The target is endonuclease III from a Bacillota bacterium: MSLAGVGNKTANVIRAEVFKIPEIPVDTHIERISKRLALVRKECNVGEIEKQLKKMIPDDIKIRTHHQMIRFGRYICKAKNPQCKDCQLKLICSFYKKSI

The starting design is an antibody Fv: VH: EVQLVESGAEVKKPGASVKVSCKASGYTFDGYAMHWVRQAPGQRLEWMGWIIIGFGRRKYSQKFQDRVTITRDTSASTAYMELSSLRSEDTAIYYCARDYFDEDDDDDDNYGYGLDYWGQGTLVTVSS VL: QSALTQPASVSGSPGQSITISCTGTSSDVGDIEDVSWFQQHPGKAPKLMLYDVSKRSSGVSSRFSGSKSGNTASLTISGLQAEDEADYYCSSLDSNSESVFGGGTKLTVL

Backbone model:
């Protein structure tokens, strides 16, 4: 379903929250996390990230994964002062390994 | 409707421990974080720590980190805060509070952040 | 040590506007980006009034507004009413992912 006149991020949130369609809205936290964990290439734009995450994550957990990724980005994998010492993924994280 | 219901008031002796529960309903429990905040009589709000429910990661205030343990049971939609080696100055109301982020924010720098739902508070009295 | 400083008290008469400040006092919170404001009446849990500096929580009157200048956030209450008499706390998630509360401001309506 296409919602004319709305941005891609807003349309995906409406699909996920209102229509319960398995979408993963990509915001600045999701973009940062996806690139730091090398889930996507650093050059990917928001639309490319959405497409790739949509393939990787099973439909039945997409809403839960989105909420969890936001908390991960806000509390742990922050834009400023990432809390890598508290990160359970630091041993597999290419961003952390490069920043040592 | 989102609700956070805490366990009942407790009376403890110095040196004991207390474990306060916070049962959540009306939302996807493991998609959020839970904060614990206390308030001694006539005093300011004092943050104790948080737990990211889905990951189980915790962060404690430096003041409490040697005595506080925050846990959760996702199957029961319940968060817990345990404070050990109680003293009289630990007499306070203990609150659980859910985090909130405004997912519609297009600002590249920040989401809106808040603690939008609070438990009713659990009075813990420590007296000899 | 508190990284958010609020005045201990403010007062105003019904119908006036008052402002409560919240200033970051350390490098960890000197860049106040995501300030929230809580109202607390005696014997009650805190209530979220504003988040993200200026966004009102659901059901909060437009008499409550927020702003930020430098490392100081402000809560303004216009058209002051008796029921606005309460304690007000600012809060932020700091750069170390610790939640920080200001010391609170007692608002008295004269």
């Amino acid at each position: 379903m296409s919602l004319a006149g709305v941005g891609n991020k807003t349309a995906n949130v409406i699909r996920a929250e209102v229509f319960k369609i398995p979408e993963i809205p990509v915001d600045t936290h999701i973009e940062r996390i996806s690139k730091r964990l090398a889930l996507v290439r650093k050059e990917c734009n928001v639309g490319e990230i959405e497409k790739q995450l949509k393939k990787m994550i099973p439909d039945d957990i997409k809403i839960r994964t989105h909420h969890q990724m936001i908390r991960f980005g806000r509390y742990i994998c922050k834009a400023k002062n990432p809390q890598c010492k508290d990160c359970q993924l630091k041993l597999i994280c290419s961003f952390y390994k490069k920043s040592i | 409707e989102v609700q956070l219901v805490e366990s009942g008031a407790e009376v403890k002796k110095p040196g004991a421990s207390v474990k306060v529960s916070c049962k959540a309903s009306g939302y996807t429990f493991d998609g959020y974080a839970m904060h614990w905040v206390r308030q001694a009589p006539g005093q300011r709000l004092e943050w104790m720590g948080w737990i990211i429910i889905g990951f189980g990661r915790r962060k404690y205030s430096q003041k409490f980190q040697d005595r506080v343990t925050i846990t959760r049971d996702t199957s029961a939609s319940t968060a817990y805060m345990e404070l050990s080696s109680l003293r009289s100055e630990d007499t306070a109301i203990y609150y659980c509070a859910r985090d909130y982020f405004d997912e519609d924010d297009d600002d590249d720098d920040n989401y809106g952040y808040g603690l939008d739902y609070w438990g009713q508070g659990t009075l813990v009295t420590v007296s000899s | 040590q508190s990284a958010l400083t609020q005045p201990a008290s403010v007062s105003g008469s019904p119908g006036q506007s008052i402002t409560i400040s919240c200033t970051g006092t350390s490098s960890d919170v000197g860049d106040i980006e995501d300030v929230s404001w809580f109202q607390q009446h005696p014997g009650k849990a805190p209530k979220l009034m504003l988040y993200d500096v200026s966004k009102r929580s659901s059901g909060v009157s437009s008499r409550f507004s927020g702003s930020k200048s430098g490392n100081t956030a402000s809560l303004t209450i216009s058209g002051l009413q008796a029921e606005d008499e309460a304690d007000y706390y600012c809060s932020s998630l700091d750069s170390n992912s610790e939640s920080v509360f200001g010391g609170g401001t007692k608002l008295t309506v004269l």

At the outset, the antibody has no reliably predicted position on the target. All structures and binding effects here are computed, not measured. Each step mutates the current lead, the best design so far. Numbering runs sequentially along each chain; antibody residues are marked heavy or light, and unmarked residues belong to the target.

## Step 1: light S95H

Light Ser95, in CDR-L3, has no assignable contacts yet. The predicted effect of S95H on binding is negligible. The larger side chain leaves the placement unresolved, and the starting design stays.

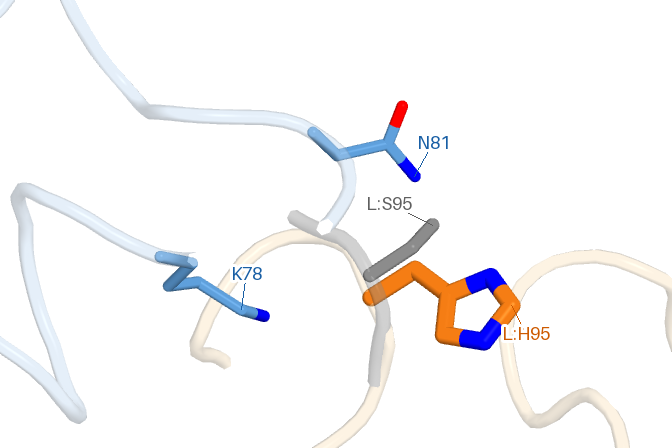
Light S95H near target Lys78 and Asn81, with the old side chain gray, the new one orange and target residues blue. Here and below, any dashes link polar atoms that lie close in one sampled model; the description keeps to bonds found in a majority of the models.

## Step 2: heavy D30K + heavy R57W + light S97T

These positions, in CDR-H1, H2 and L3, also lack known partners. The variant is predicted to perform worse than the current lead. It remains unplaced, so contacts cannot explain the decline.

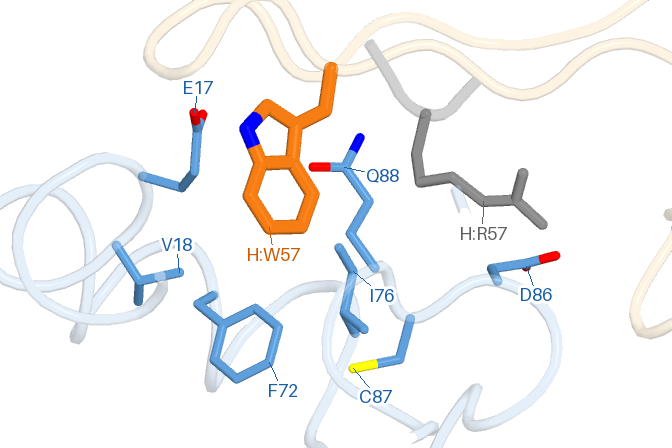
Heavy R57W with target Phe72, Ile76, Asp86 and Gln88.

## Step 3: heavy Y32F + I52L

Neither heavy Tyr32 in CDR-H1 nor heavy Ile52 in CDR-H2 has defined contacts. The double mutant is a better predicted binder and becomes the current lead.

A well-defined complex now appears on a helical face of the target. Heavy Phe32 rests against His67 and Arg71, and heavy Leu52 against Arg71, Tyr75 and Ile76. Losing a hydroxyl and moving a branch point may improve the nonpolar fit, though neither mutation can be credited alone.

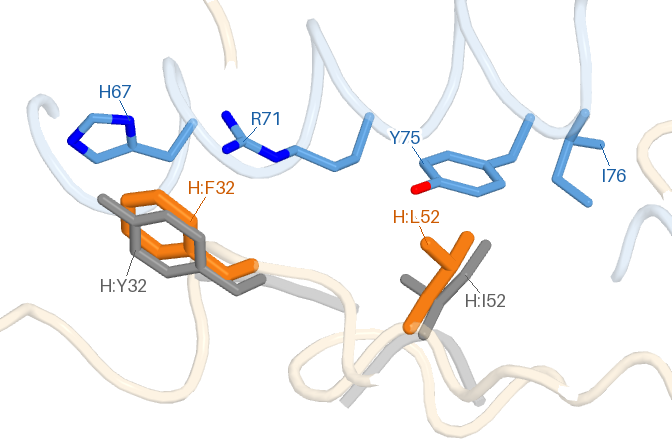
Heavy I52L and Y32F with target His67, Arg71, Tyr75 and Ile76.

## Step 4: heavy A33M + Y111F

Heavy Ala33 touches Tyr75, while heavy Tyr111 in CDR-H3 hydrogen-bonds to Asp27 and contacts His29. For predicted binding, the pair is strongly detrimental. The placement becomes uncertain: methionine may crowd Tyr75, and phenylalanine lacks the hydrogen-bonding hydroxyl.

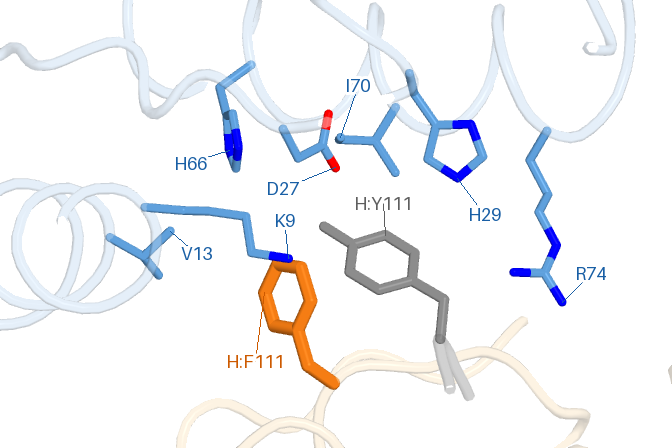
Heavy Y111F, overlaid on the earlier pose, with target Asp27 and His29.

## Step 5: heavy F55S + D105W

Heavy Phe55 lies against Gln68 and Phe72; heavy Asp105 has no lasting partner. The variant's modelled binding is weaker than the current lead's. No reliable arrangement remains, perhaps because serine gives up aromatic packing, although the bulky tryptophan could also interfere.

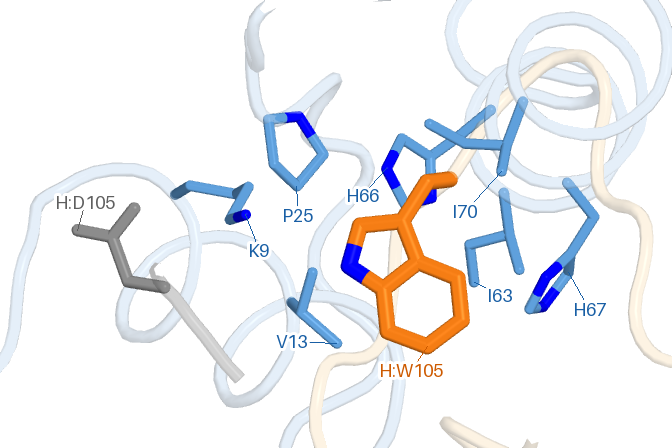
Heavy D105W, overlaid on the earlier pose, with target Val13, His66 and Ile70.

## Step 6: heavy L52I + R57M

Heavy Leu52 contacts Arg71, Tyr75 and Ile76, and heavy Arg57 hydrogen-bonds to the Asp86 backbone. The predicted effect is highly unfavorable. The complex loses definition even with heavy Phe32 retained. Isoleucine may fit poorly, but methionine's inability to donate that hydrogen bond is another candidate cause.

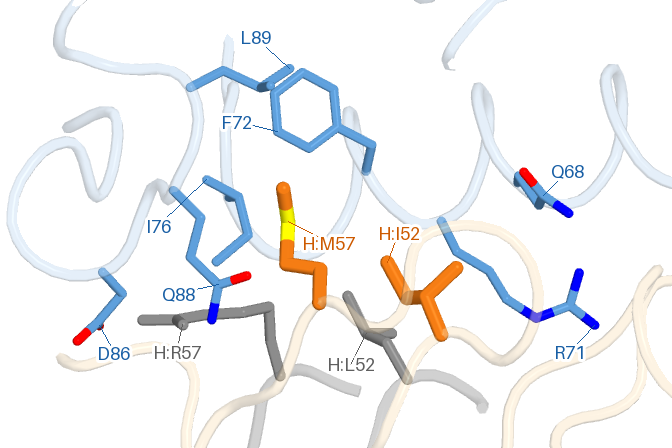
Heavy R57M and L52I with target Arg71, Ile76 and Asp86.

## Step 7: heavy D105N

Heavy Asp105, in CDR-H3, makes no persistent contact. The variant is predicted to perform on par with the current lead, which stays. The asparagine is equally unengaged, suggesting that this charge matters little. Elsewhere, light Glu33 pairs with Lys80 and light Leu93 touches Arg74, without evident benefit.

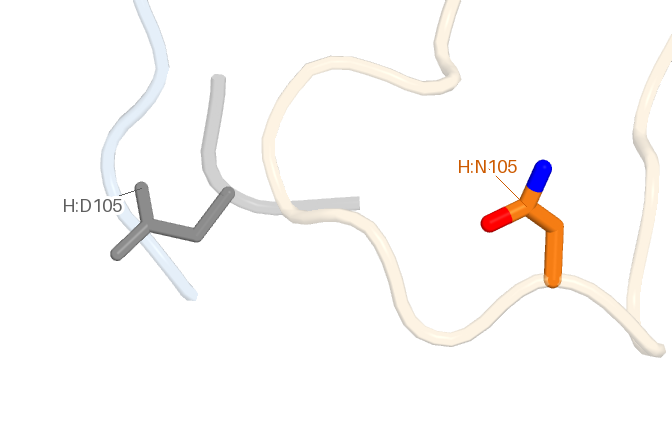
Heavy D105N, with the old binder overlaid on the new pose and no target residue near enough to draw.

## Step 8: heavy L52M

Heavy Leu52 sits among Arg71, Tyr75 and Ile76. L52M is likely a much poorer binder, and its position on the target cannot be resolved. Both residues are hydrophobic, so this single mutation suggests that the site needs leucine's particular shape.

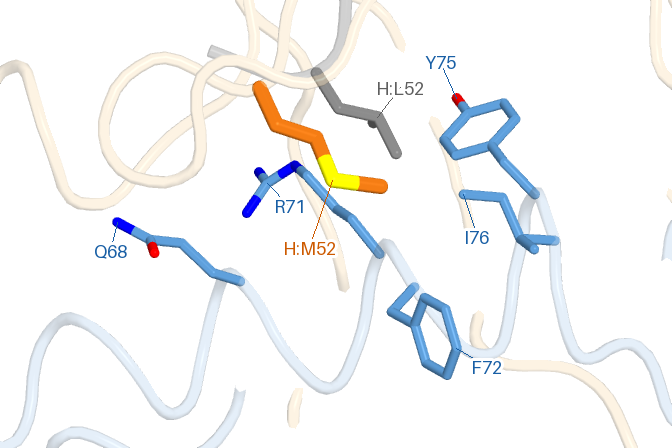
Heavy L52M with target Arg71, Tyr75 and Ile76.

## Step 9: heavy D99N + heavy D108N + light S95D

Heavy Asp99 forms a salt bridge with Arg71 and a hydrogen bond with Tyr75. Heavy Asp108 has no stable partner, and light Ser95 bonds through its backbone to Gln83. Together, the mutations severely harm predicted binding. No dependable placement survives; neutralizing the partner of Arg71 is a plausible but unisolated cause.

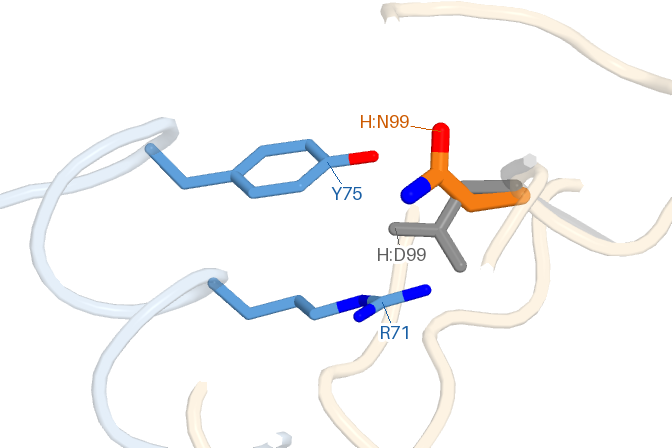
Heavy D99N, overlaid on the earlier pose, with target Arg71 and Tyr75.

## Step 10: heavy D30Y + Y111V + Y113F

Heavy Asp30 forms a salt bridge with Arg64, heavy Tyr111 meets Asp27 and His29, and heavy Tyr113 grazes Arg74 and Tyr75. The computed association is weaker than in the current lead. The new contacts are undefined, but every mutation removes a polar group, and the lost salt bridge may contribute.

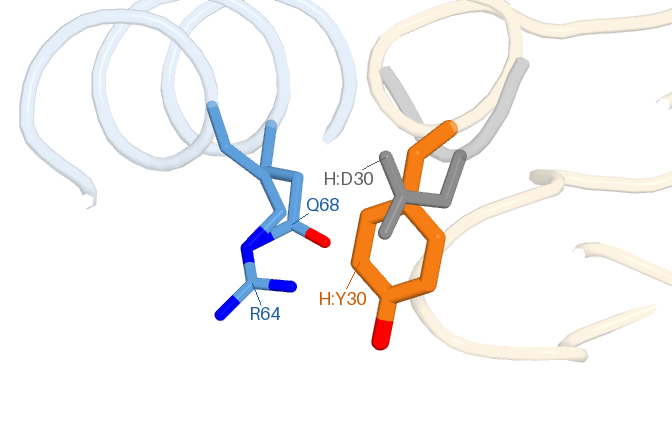
Heavy D30Y with target Arg64 and Gln68.

## Step 11: heavy Y111D + light S95N

Heavy Tyr111 hydrogen-bonds to Asp27 beside His29, and light Ser95 makes a backbone bond to Gln83. The predicted effect is favorable, and both mutations carry forward.

Light Asn95 keeps the backbone bond and adds packing and a hydrogen bond with Asn81. Heavy Asp111 hydrogen-bonds to Thr28 but lies near the similarly charged Asp27. Other CDR-H3 residues gain contacts with His29, His66 and Arg74. Together, these additions may outweigh the repulsion.

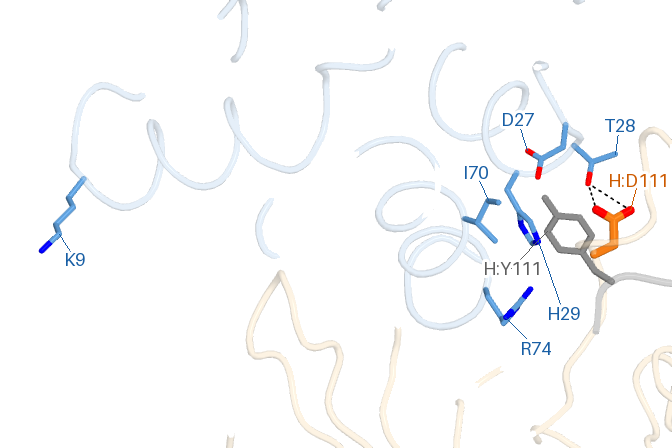
Heavy Y111D with target Asp27, Thr28 and His29.

## Step 12: heavy H35I + L52Y

Heavy His35 hydrogen-bonds to Tyr75, and heavy Leu52 touches Tyr75 and Ile76. The variant is predicted to perform far worse than the current lead. Its placement is unreliable. Isoleucine cannot supply the hydrogen bond, and tyrosine may be too large for leucine's site.

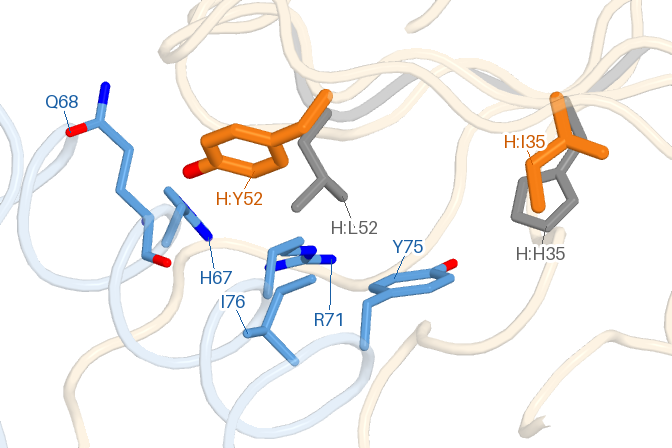
Heavy L52Y and H35I, overlaid on the earlier pose, with target Arg71, Tyr75 and Ile76.

## Step 13: heavy F32V

Heavy Phe32 covers His67 and Arg71. F32V is likely a poorer binder. Valine only brushes Arg71; heavy Asp99 loses its salt bridge to that residue, heavy Thr28 leaves Arg64, and heavy Glu103 approaches the like-charged Glu17. The ring therefore appears to support neighboring interactions as well as its own.

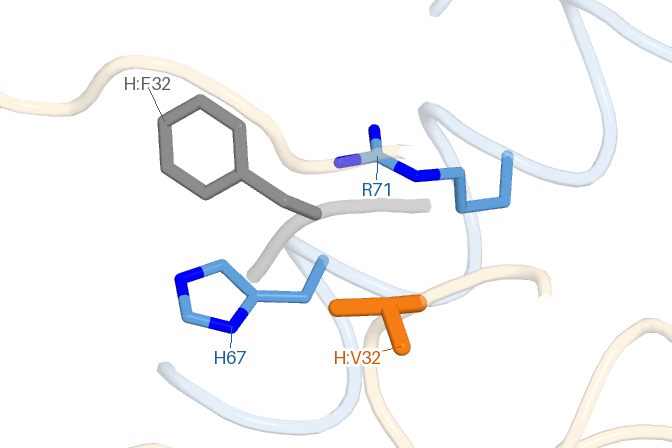
Heavy F32V with target His67 and Arg71.

## Step 14: heavy R57Q

Heavy Arg57 now forms a salt bridge with Asp86. For predicted binding, R57Q is beneficial, and it joins the current lead. Glutamine touches Ile76 and hydrogen-bonds to the Asp86 backbone, while heavy Phe101 loses contact with Ile70. A shorter, neutral donor may fit well enough to offset the lost charge pair.

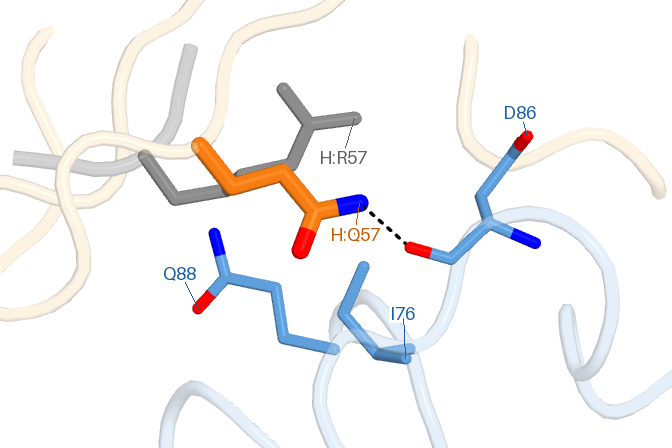
Heavy R57Q with target Ile76, Asp86 and Gln88.

## Step 15: heavy G31E + heavy F55L + light N95I

Heavy Gly31 skims Arg64, His67, Gln68 and Arg71. Heavy Phe55 contacts Gln68 and Phe72, and light Asn95 hydrogen-bonds to Asn81. The variant's modelled binding is weaker than the current lead's.

Heavy Glu31 reaches Arg64 and hydrogen-bonds to His67, but heavy Phe32 loses His67. Heavy Leu55 retains only Phe72. Light Ile95 gains a backbone bond to Lys78 but loses the hydrogen bond to Asn81, and light Glu33 parts from Lys80. The new contacts seem to cost more useful ones.

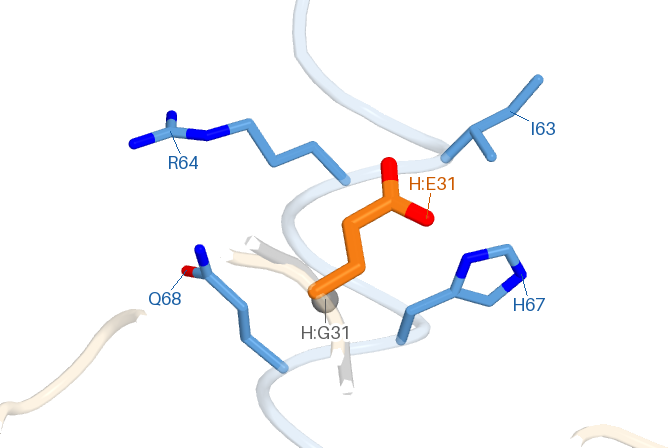
Heavy G31E with target Arg64, His67 and Gln68.

## Step 16: heavy G56D + heavy F101Y + light E33D

Heavy Gly56 has no regular partner, heavy Phe101 touches His67, and light Glu33 pairs with Lys80. The predicted effect is favorable, and all three mutations carry forward.

Heavy Tyr101 hydrogen-bonds to His66 and nestles against His66, His67 and Ile70. Light Asp33 preserves the salt bridge, heavy Asp56 stays unengaged, and heavy Gln57 leaves Ile76. The tyrosine offers the most visible explanation, but is not tested alone.

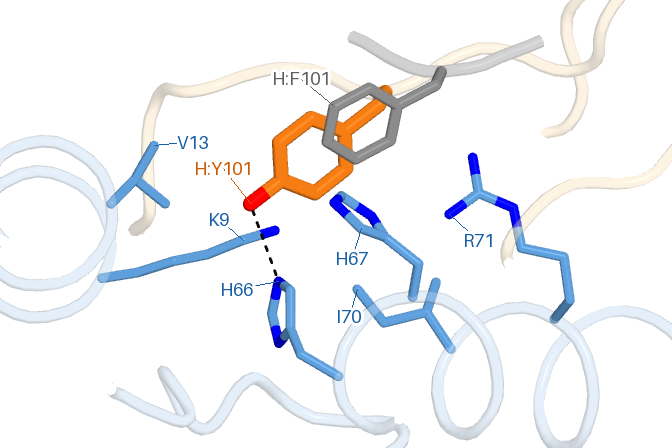
Heavy F101Y with target His66, His67 and Ile70.

## Step 17: heavy Y100D + D108N

Heavy Tyr100 leans on Arg74 and makes backbone bonds to Arg71 and Arg74. The backbone of heavy Asp108 bonds to Thr28. The variant is predicted to perform worse, so the current lead stays.

Heavy Asp100 gains a salt bridge to Arg71, but the earlier contacts of both positions disappear. Heavy Tyr101 also loses His66, and heavy Asp99 no longer packs against Arg71. An extra charge pair apparently cannot compensate for disturbing the loop.

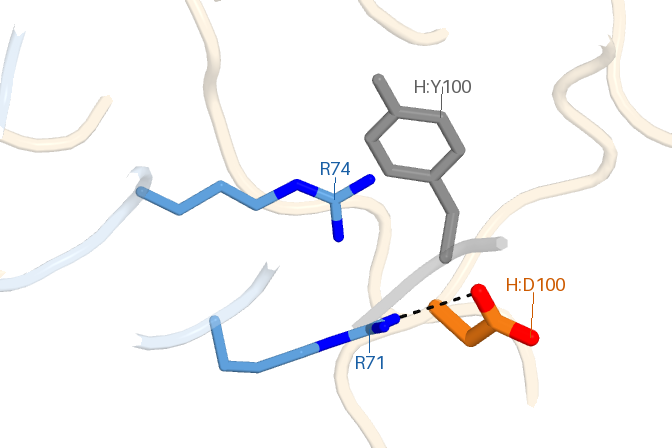
Heavy Y100D with target Arg71 and Arg74.

## The resulting design

The best design comes from step 16: VH: EVQLVESGAEVKKPGASVKVSCKASGYTFDGFAMHWVRQAPGQRLEWMGWILIGFDQRKYSQKFQDRVTITRDTSASTAYMELSSLRSEDTAIYYCARDYYDEDDDDDDNDGYGLDYWGQGTLVTVSS VL: QSALTQPASVSGSPGQSITISCTGTSSDVGDIDDVSWFQQHPGKAPKLMLYDVSKRSSGVSSRFSGSKSGNTASLTISGLQAEDEADYYCSSLDNNSESVFGGGTKLTVL

It carries heavy Y32F + I52L + G56D + R57Q + F101Y + Y111D and light E33D + S95N. Its interface is modelled with confidence, and its predicted binding is far better than the starting design's.

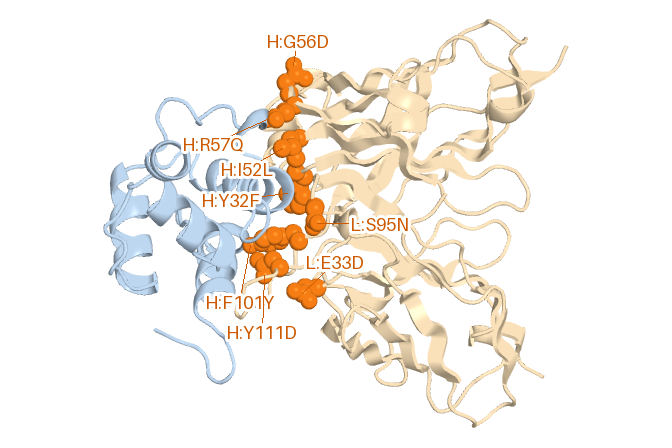
The whole final complex, with the target pale blue, the binder pale orange and side chains that differ from the start as orange spheres.

The predictions favor close packing along the helix from Arg64 to Ile76. Single mutations support leucine at heavy 52, against Arg71, Tyr75 and Ile76, and phenylalanine at heavy 32, against His67 and Arg71. Heavy Ala33, His35 and Trp50 surround Tyr75, while aromatic rings at heavy 55, 100 and 101 meet Phe72, Arg74 and His66, respectively.

Acidic residues suit the target's basic side chains: heavy Asp30 for Arg64, heavy Asp99 for Arg71 and Arg74, and light Asp31 and Asp33 for Lys80. Neutral amides fit the neighboring loop, with heavy Gln57 at Asp86 and Gln88 and light Asn95 at Asn81, while heavy Lys59 supplies a countercharge to Asp86. Apart from heavy Gln57, these polar preferences rest on contacts and combined mutations.

The predictions argue against reshaping heavy Leu52, shrinking the contacting rings, removing the polar partners of Arg71 and Tyr75, or adding a salt bridge at the expense of established packing and backbone hydrogen bonds.